An arginine on a strand of the target, a KTSC domain-containing protein from Pandoraea, sits at the centre of the site for this antibody Fv.

Target sequence: MYRFSNSLVERPHDRSLFNADTFEILRFNETGYRLISEFRNTHFSLDDFLPVARLHFPNEDQARAFFLRCLKHHVFHLSAETSVPAGANP

Starting design: VH: QVQLVQSEAEVKKPGSSVKVSCKASGGSFSKHIISWVRQAPGQGLEWMGGISPIYGTTNYAQKFQGRVTITADKSTSTAYMELSSLRSEDTAVYYCARDNAIIIDGFGVPFHYWGQGTLVTVSS VL: DIQMTQSPSSLSASVGDRVTITCRASQSISNDLNWYQQKPGKAPKLLIYAADSLQSGVPSRFSGSGSGTDFTLTISSLQPEDFATYYCQQDHSDPWTFGQGTKVEIK

Every structure and every effect on binding here comes from computation, not experiment. Numbering is sequential along each chain. Binder residues are marked VH or VL, and unmarked residues are the target's.

That arginine is R27. The VH CDR-H3 loop pairs backbone to backbone with its strand, while VL meets R11, H13, D14 and R15. Each candidate makes one replacement in the best design so far and is compared with it.

## Candidate 1: VL A50->H

Q: VL A50, in CDR-L2, rests against H13 and D14. Should we worry that histidine might spoil binding?

A: Yes, binding is predicted to worsen. Histidine touches D14 and R27, but three hydrogen bonds disappear: VL N31 and VL S53 to H13, and VL Y49 to R11. The ring probably crowds its neighbours, so alanine stays.

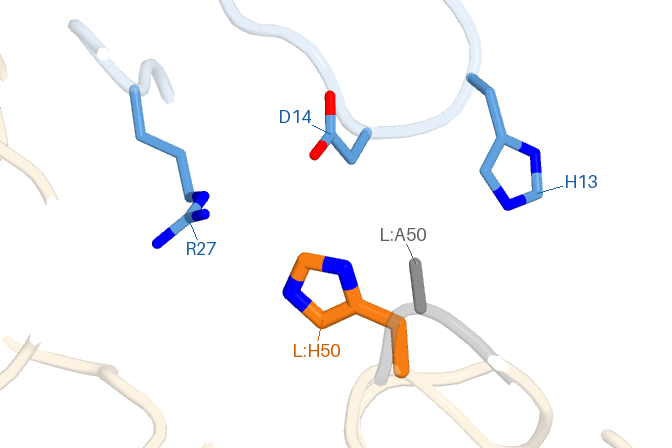
VL A50->H beside H13, D14 and R27, with the old side chain gray, the new one orange and target residues blue. Each close-up shows one of several predicted models, with close polar atoms joined by dashes; the discussion ignores those that don't recur across predictions.

## Candidate 2: VH I104->L

Q: VH I104, in CDR-H3, nestles among L26, F28, F66 and H73, and its backbone hydrogen-bonds to R27 and R69. Assume leucine goes in. Is binding predicted to drop?

A: Yes, it is. The backbone bonds survive, but contact with L26 and F66 is lost. Leucine is equally hydrophobic but branches farther out, which suggests that shape matters in this pocket.

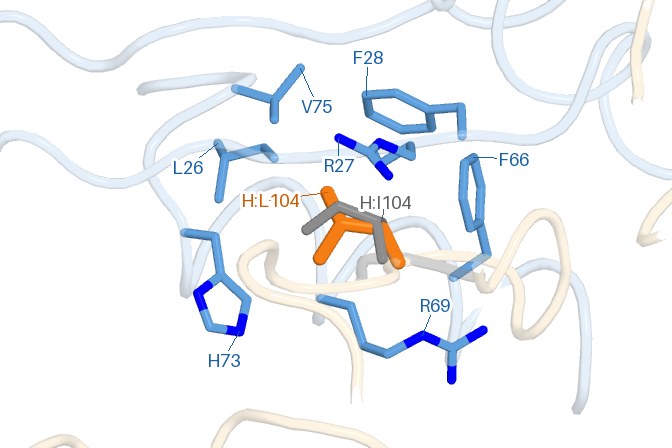
VH I104->L among L26, F28, F66 and H73.

## Candidate 3: VH Y55->R

Q: VH Y55, in CDR-H2, leans on R69 and hydrogen-bonds to H73. An arginine variant binds about equally: true or false?

A: False; predicted binding is weaker. Both contacts go, and the new positive charge lies near R69, probably repelling it. VH I104 also loses F66, and VH D105 its bond to the N29 backbone.

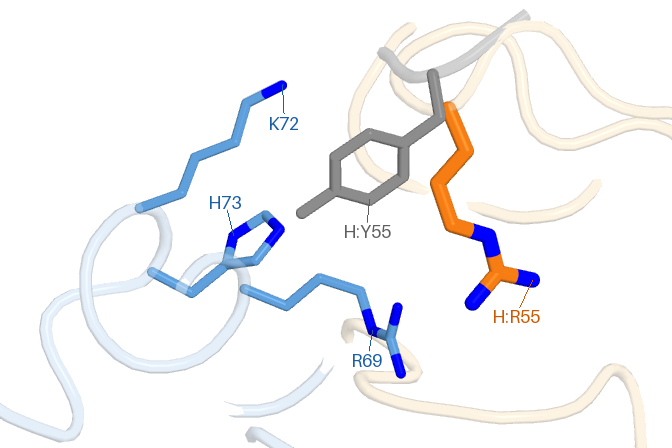
VH Y55->R near R69, K72 and H73.

## Candidate 4: VH D105->F

Q: VH D105, in CDR-H3, touches F28, N29 and F66 and hydrogen-bonds to the N29 backbone. Is phenylalanine cause for concern?

A: Yes, predicted binding is far worse, and the complex cannot be modelled reliably. Despite its aromatic neighbours, this position may need a small polar group.

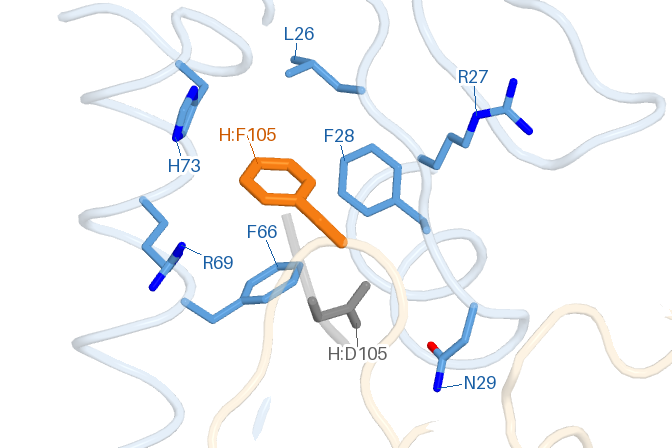
VH D105->F near F28, N29, F66 and R69.

## Candidate 5: VL Y49->W

Q: Framework residue VL Y49 hydrogen-bonds to R11 and lies against D14. With tryptophan there, do we expect binding to fall?

A: No, it is predicted to stay level. Tryptophan still touches D14, though the R11 bond goes and VL A50 loses D14. That bond seems dispensable, but with no gain, tyrosine remains.

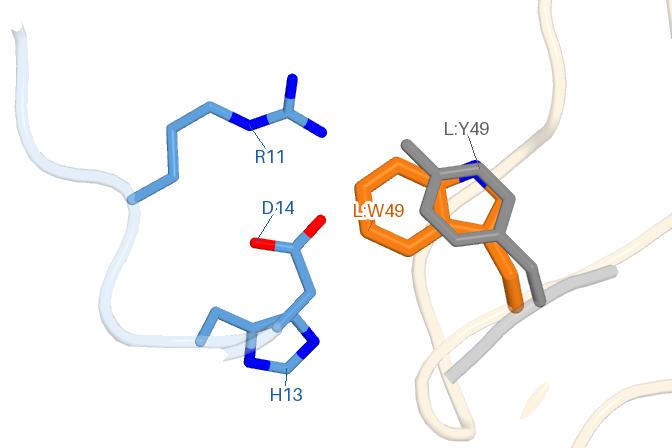
VL Y49->W beside R11, H13 and D14.

## Candidate 6: VH G106->Q

Q: VH G106, in CDR-H3, only grazes N29. The claim is that glutamine makes little difference. True or false?

A: False; computed binding is far worse, and no trustworthy arrangement emerges. Glycine permits backbone angles that other residues resist, and the loop may depend on them.

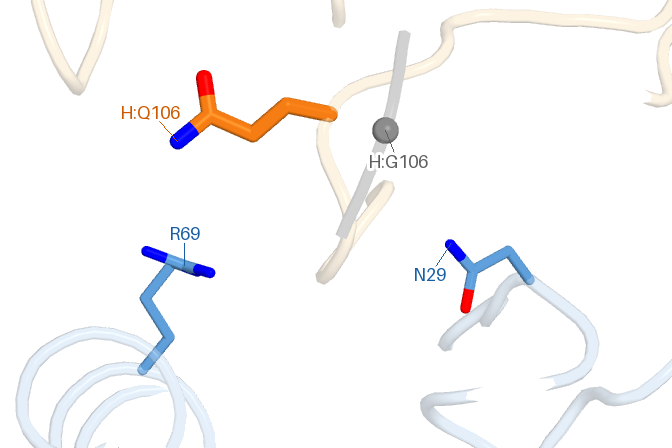
VH G106->Q near N29 and R69.

## Candidate 7: VL S53->D

Q: VL S53, in CDR-L2, hydrogen-bonds to H13. Should aspartate make us nervous?

A: Yes, binding is predicted to weaken. The H13 bond persists and VH D105 gains a backbone bond with N29, while VL Y49 loses R11. These changes explain little; perhaps the added negative charge sits poorly near D14.

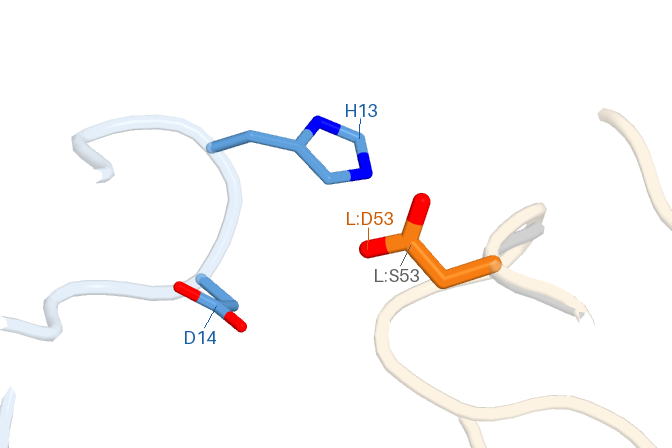
VL S53->D beside H13 and D14.

## Candidate 8: VH P110->R

Q: VH P110, in CDR-H3, rests on R27. Suppose it becomes arginine. Does predicted binding drop?

A: No, it rises, and this becomes the best design so far. Arginine still lies against R27 and adds a salt bridge with D14, which apparently outweighs the nearby like charge. VH D105 trades its earlier N29 bond for a backbone-to-backbone one and bonds to the G32 backbone, while VL A50 loses D14.

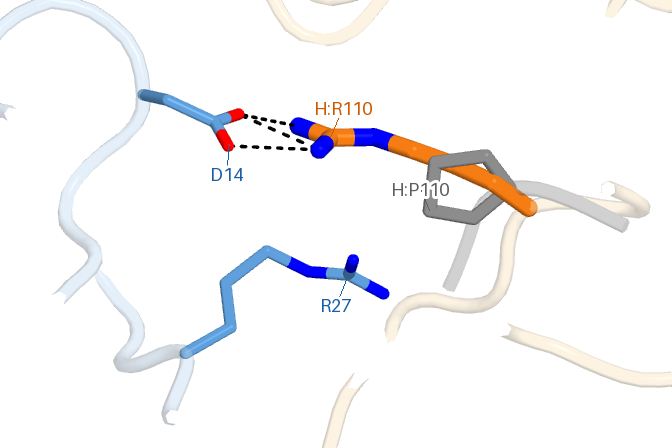
VH P110->R with D14 and R27.

## Candidate 9: VH I104->D

Q: VH I104 now touches L26, F28 and H73, with its backbone bonds intact. Aspartate serves about as well: true or false?

A: False; predicted binding is far worse, with no dependable model of the complex. Burying a charge among hydrophobic side chains is costly, and is the likely cause.

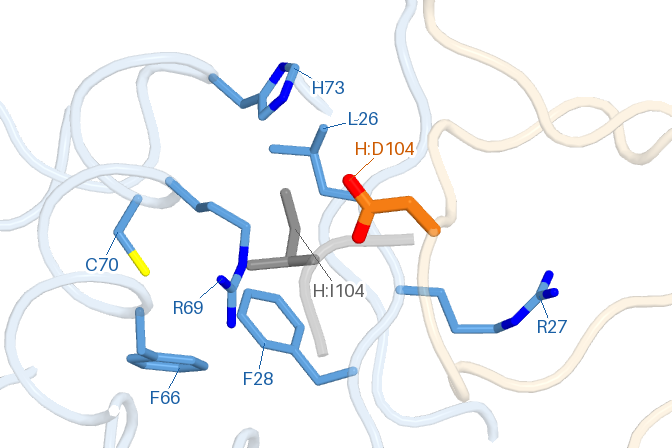
VH I104->D laid onto the earlier design's pose, among L26, F28, F66 and H73.

## Candidate 10: VH R110->Q

Q: VH R110 bridges to D14 and lies against R27. Should we fear a change to glutamine?

A: Yes, modelled binding worsens. Glutamine touches R27 and hydrogen-bonds to it, but the salt bridge is gone. Relieving the like-charge contact seemingly does not repay that loss.

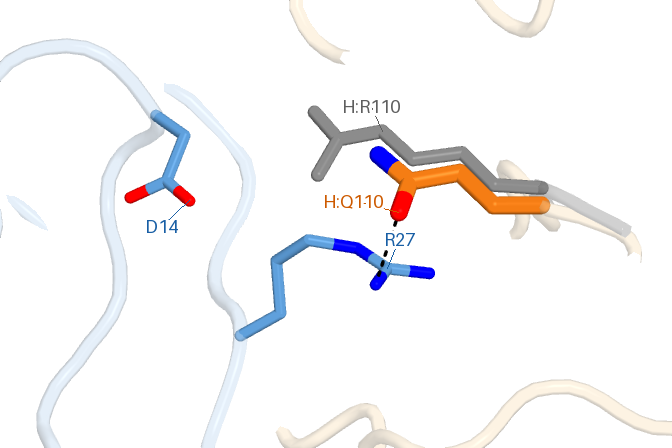
VH R110->Q with D14 and R27.

## Candidate 11: VH G106->Y

Q: Assume VH G106, still just brushing N29, becomes tyrosine. Is binding expected to decline?

A: Yes, that is the prediction. Tyrosine finds no lasting partner. VH F107 reaches N29, but VH D105 loses its bonds to the N29 and G32 backbones. As with glutamine, adding a side chain probably distorts the loop.

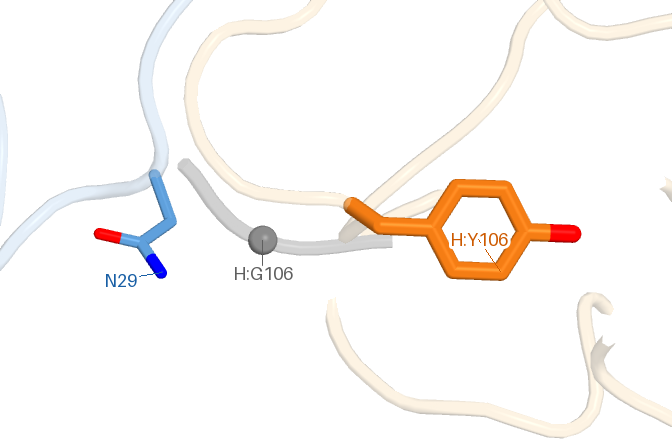
VH G106->Y near N29.

## Candidate 12: VH R110->I

Q: Isoleucine can match VH R110, with its D14 salt bridge and R27 contact. True or false?

A: False; it is predicted to bind less well. It touches only R27, and VL S53 loses its H13 bond. Proline, glutamine and isoleucine all contact R27, so arginine's advantage probably lies in reaching D14.

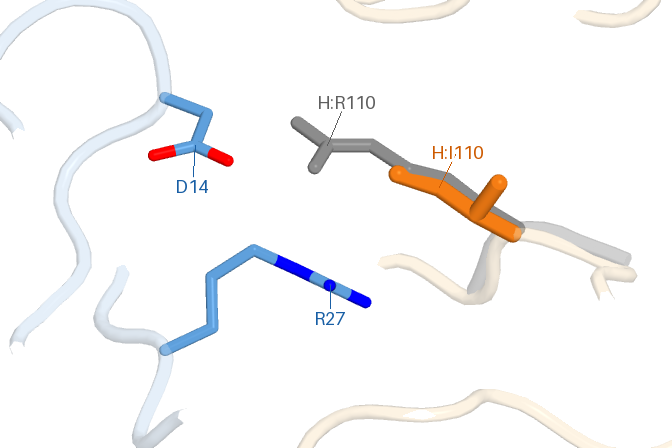
VH R110->I with D14 and R27.

## Candidate 13: VH H32->Y

Q: VH H32, in CDR-H1, makes no consistent contact with the target. Should we worry about tyrosine?

A: No, it is predicted to enhance binding, and it is carried forward. Tyrosine only skims E24, too little to explain the gain; it may help support the neighbouring loops.

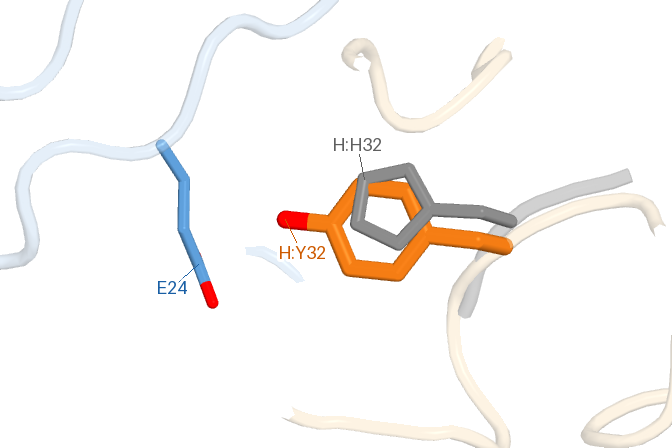
VH H32->Y near E24.

## Candidate 14: VL W96->P

Q: VL W96, in CDR-L3, has no lasting target contact. If proline takes its place, does predicted binding fall?

A: No, it rises, and proline is kept. It makes no steady contact either, but VH D105 leaves N29 to lie against R69 and form a salt bridge with it. The effect looks indirect, perhaps because removing the large ring lets CDR-H3 settle differently.

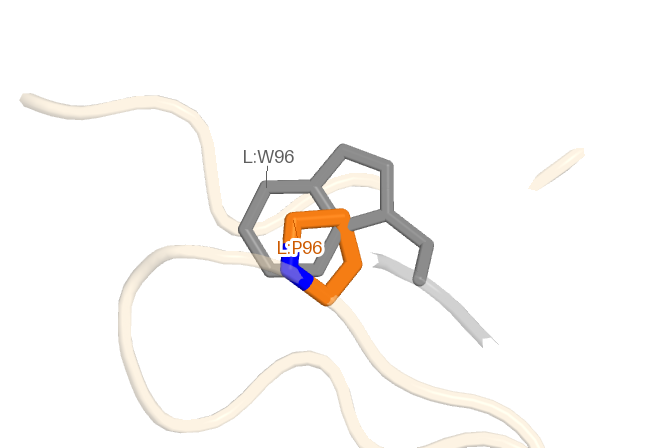
VL W96->P, with no target residue close enough to be drawn.

## Candidate 15: VH I104->T

Q: VH I104 now touches L26, F28, F66 and H73. Threonine, branched at the same carbon, performs about equally: true or false?

A: False; predicted binding is far worse. Threonine keeps L26, F28 and the backbone bonds, even adding a hydrogen bond to the R27 backbone, but loses F66 and H73. VH K31 also loses H73, and VH D105 its packing against F66 and R69. Threonine seems too small and polar for the pocket.

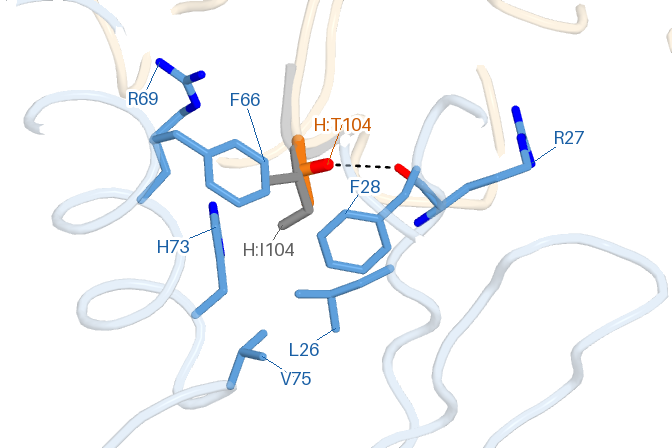
VH I104->T among L26, R27, F28, F66 and H73.

## Candidate 16: VL S53->T

Q: VL S53 hydrogen-bonds to H13. Need we worry about threonine?

A: No, it leaves predicted binding about the same, and serine stays. Threonine scarcely reaches H13, so that bond may matter less than keeping the position uncharged.

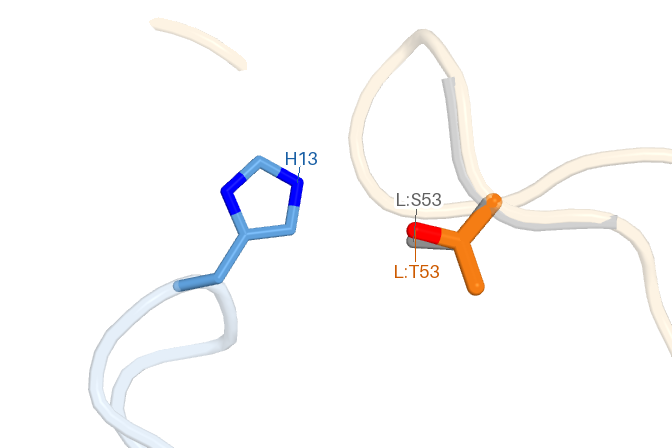
VL S53->T beside H13.

## What this target wants

The best design overall carries VH H32->Y, VH P110->R and VL W96->P. It is predicted to bind far better than the start, with a confidently modelled interface.

Final design: VH: QVQLVQSEAEVKKPGSSVKVSCKASGGSFSKYIISWVRQAPGQGLEWMGGISPIYGTTNYAQKFQGRVTITADKSTSTAYMELSSLRSEDTAVYYCARDNAIIIDGFGVRFHYWGQGTLVTVSS VL: DIQMTQSPSSLSASVGDRVTITCRASQSISNDLNWYQQKPGKAPKLLIYAADSLQSGVPSRFSGSGSGTDFTLTISSLQPEDFATYYCQQDHSDPPTFGQGTKVEIK

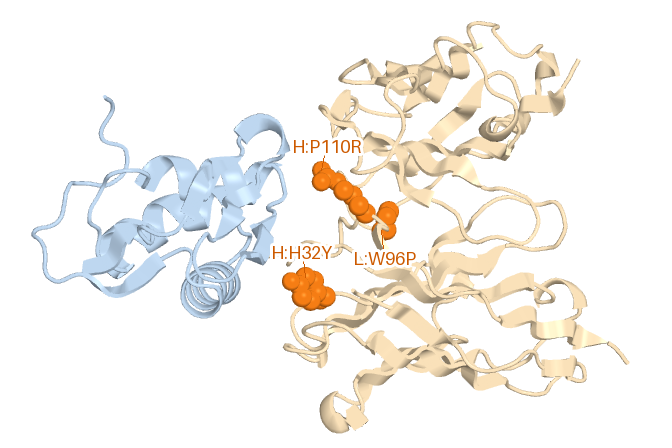
The whole final complex, with the target pale blue, the binder pale orange and side chains that differ from the start as orange spheres.

The predictions favor an interface built on CDR-H3, with VH I102 and VH I104 pairing with the backbone at I25 and R27. VH 104 wants isoleucine against L26, F28, F66 and H73; leucine fares worse, and threonine and aspartate far worse. VH 105 suits aspartate, which can pair with R69, VH 106 suits glycine, and VH 110 suits arginine reaching D14.

Around that core, the models favor tyrosine at VH 55, a small residue at VL 50 and serine or threonine at VL 53, while VL 49 accepts tyrosine or tryptophan. Tyrosine at VH 32 and proline at VL 96 seem to help indirectly. Salt bridges from VH K31 to E24, VH D99 to R27 and VL D32 to R15 appear in the final model but go untested. The predictions argue against extra bulk at VL 50, VH 105 and VH 106, positive charge at VH 55, negative charge at VL 53, and polar side chains in the hydrophobic pocket.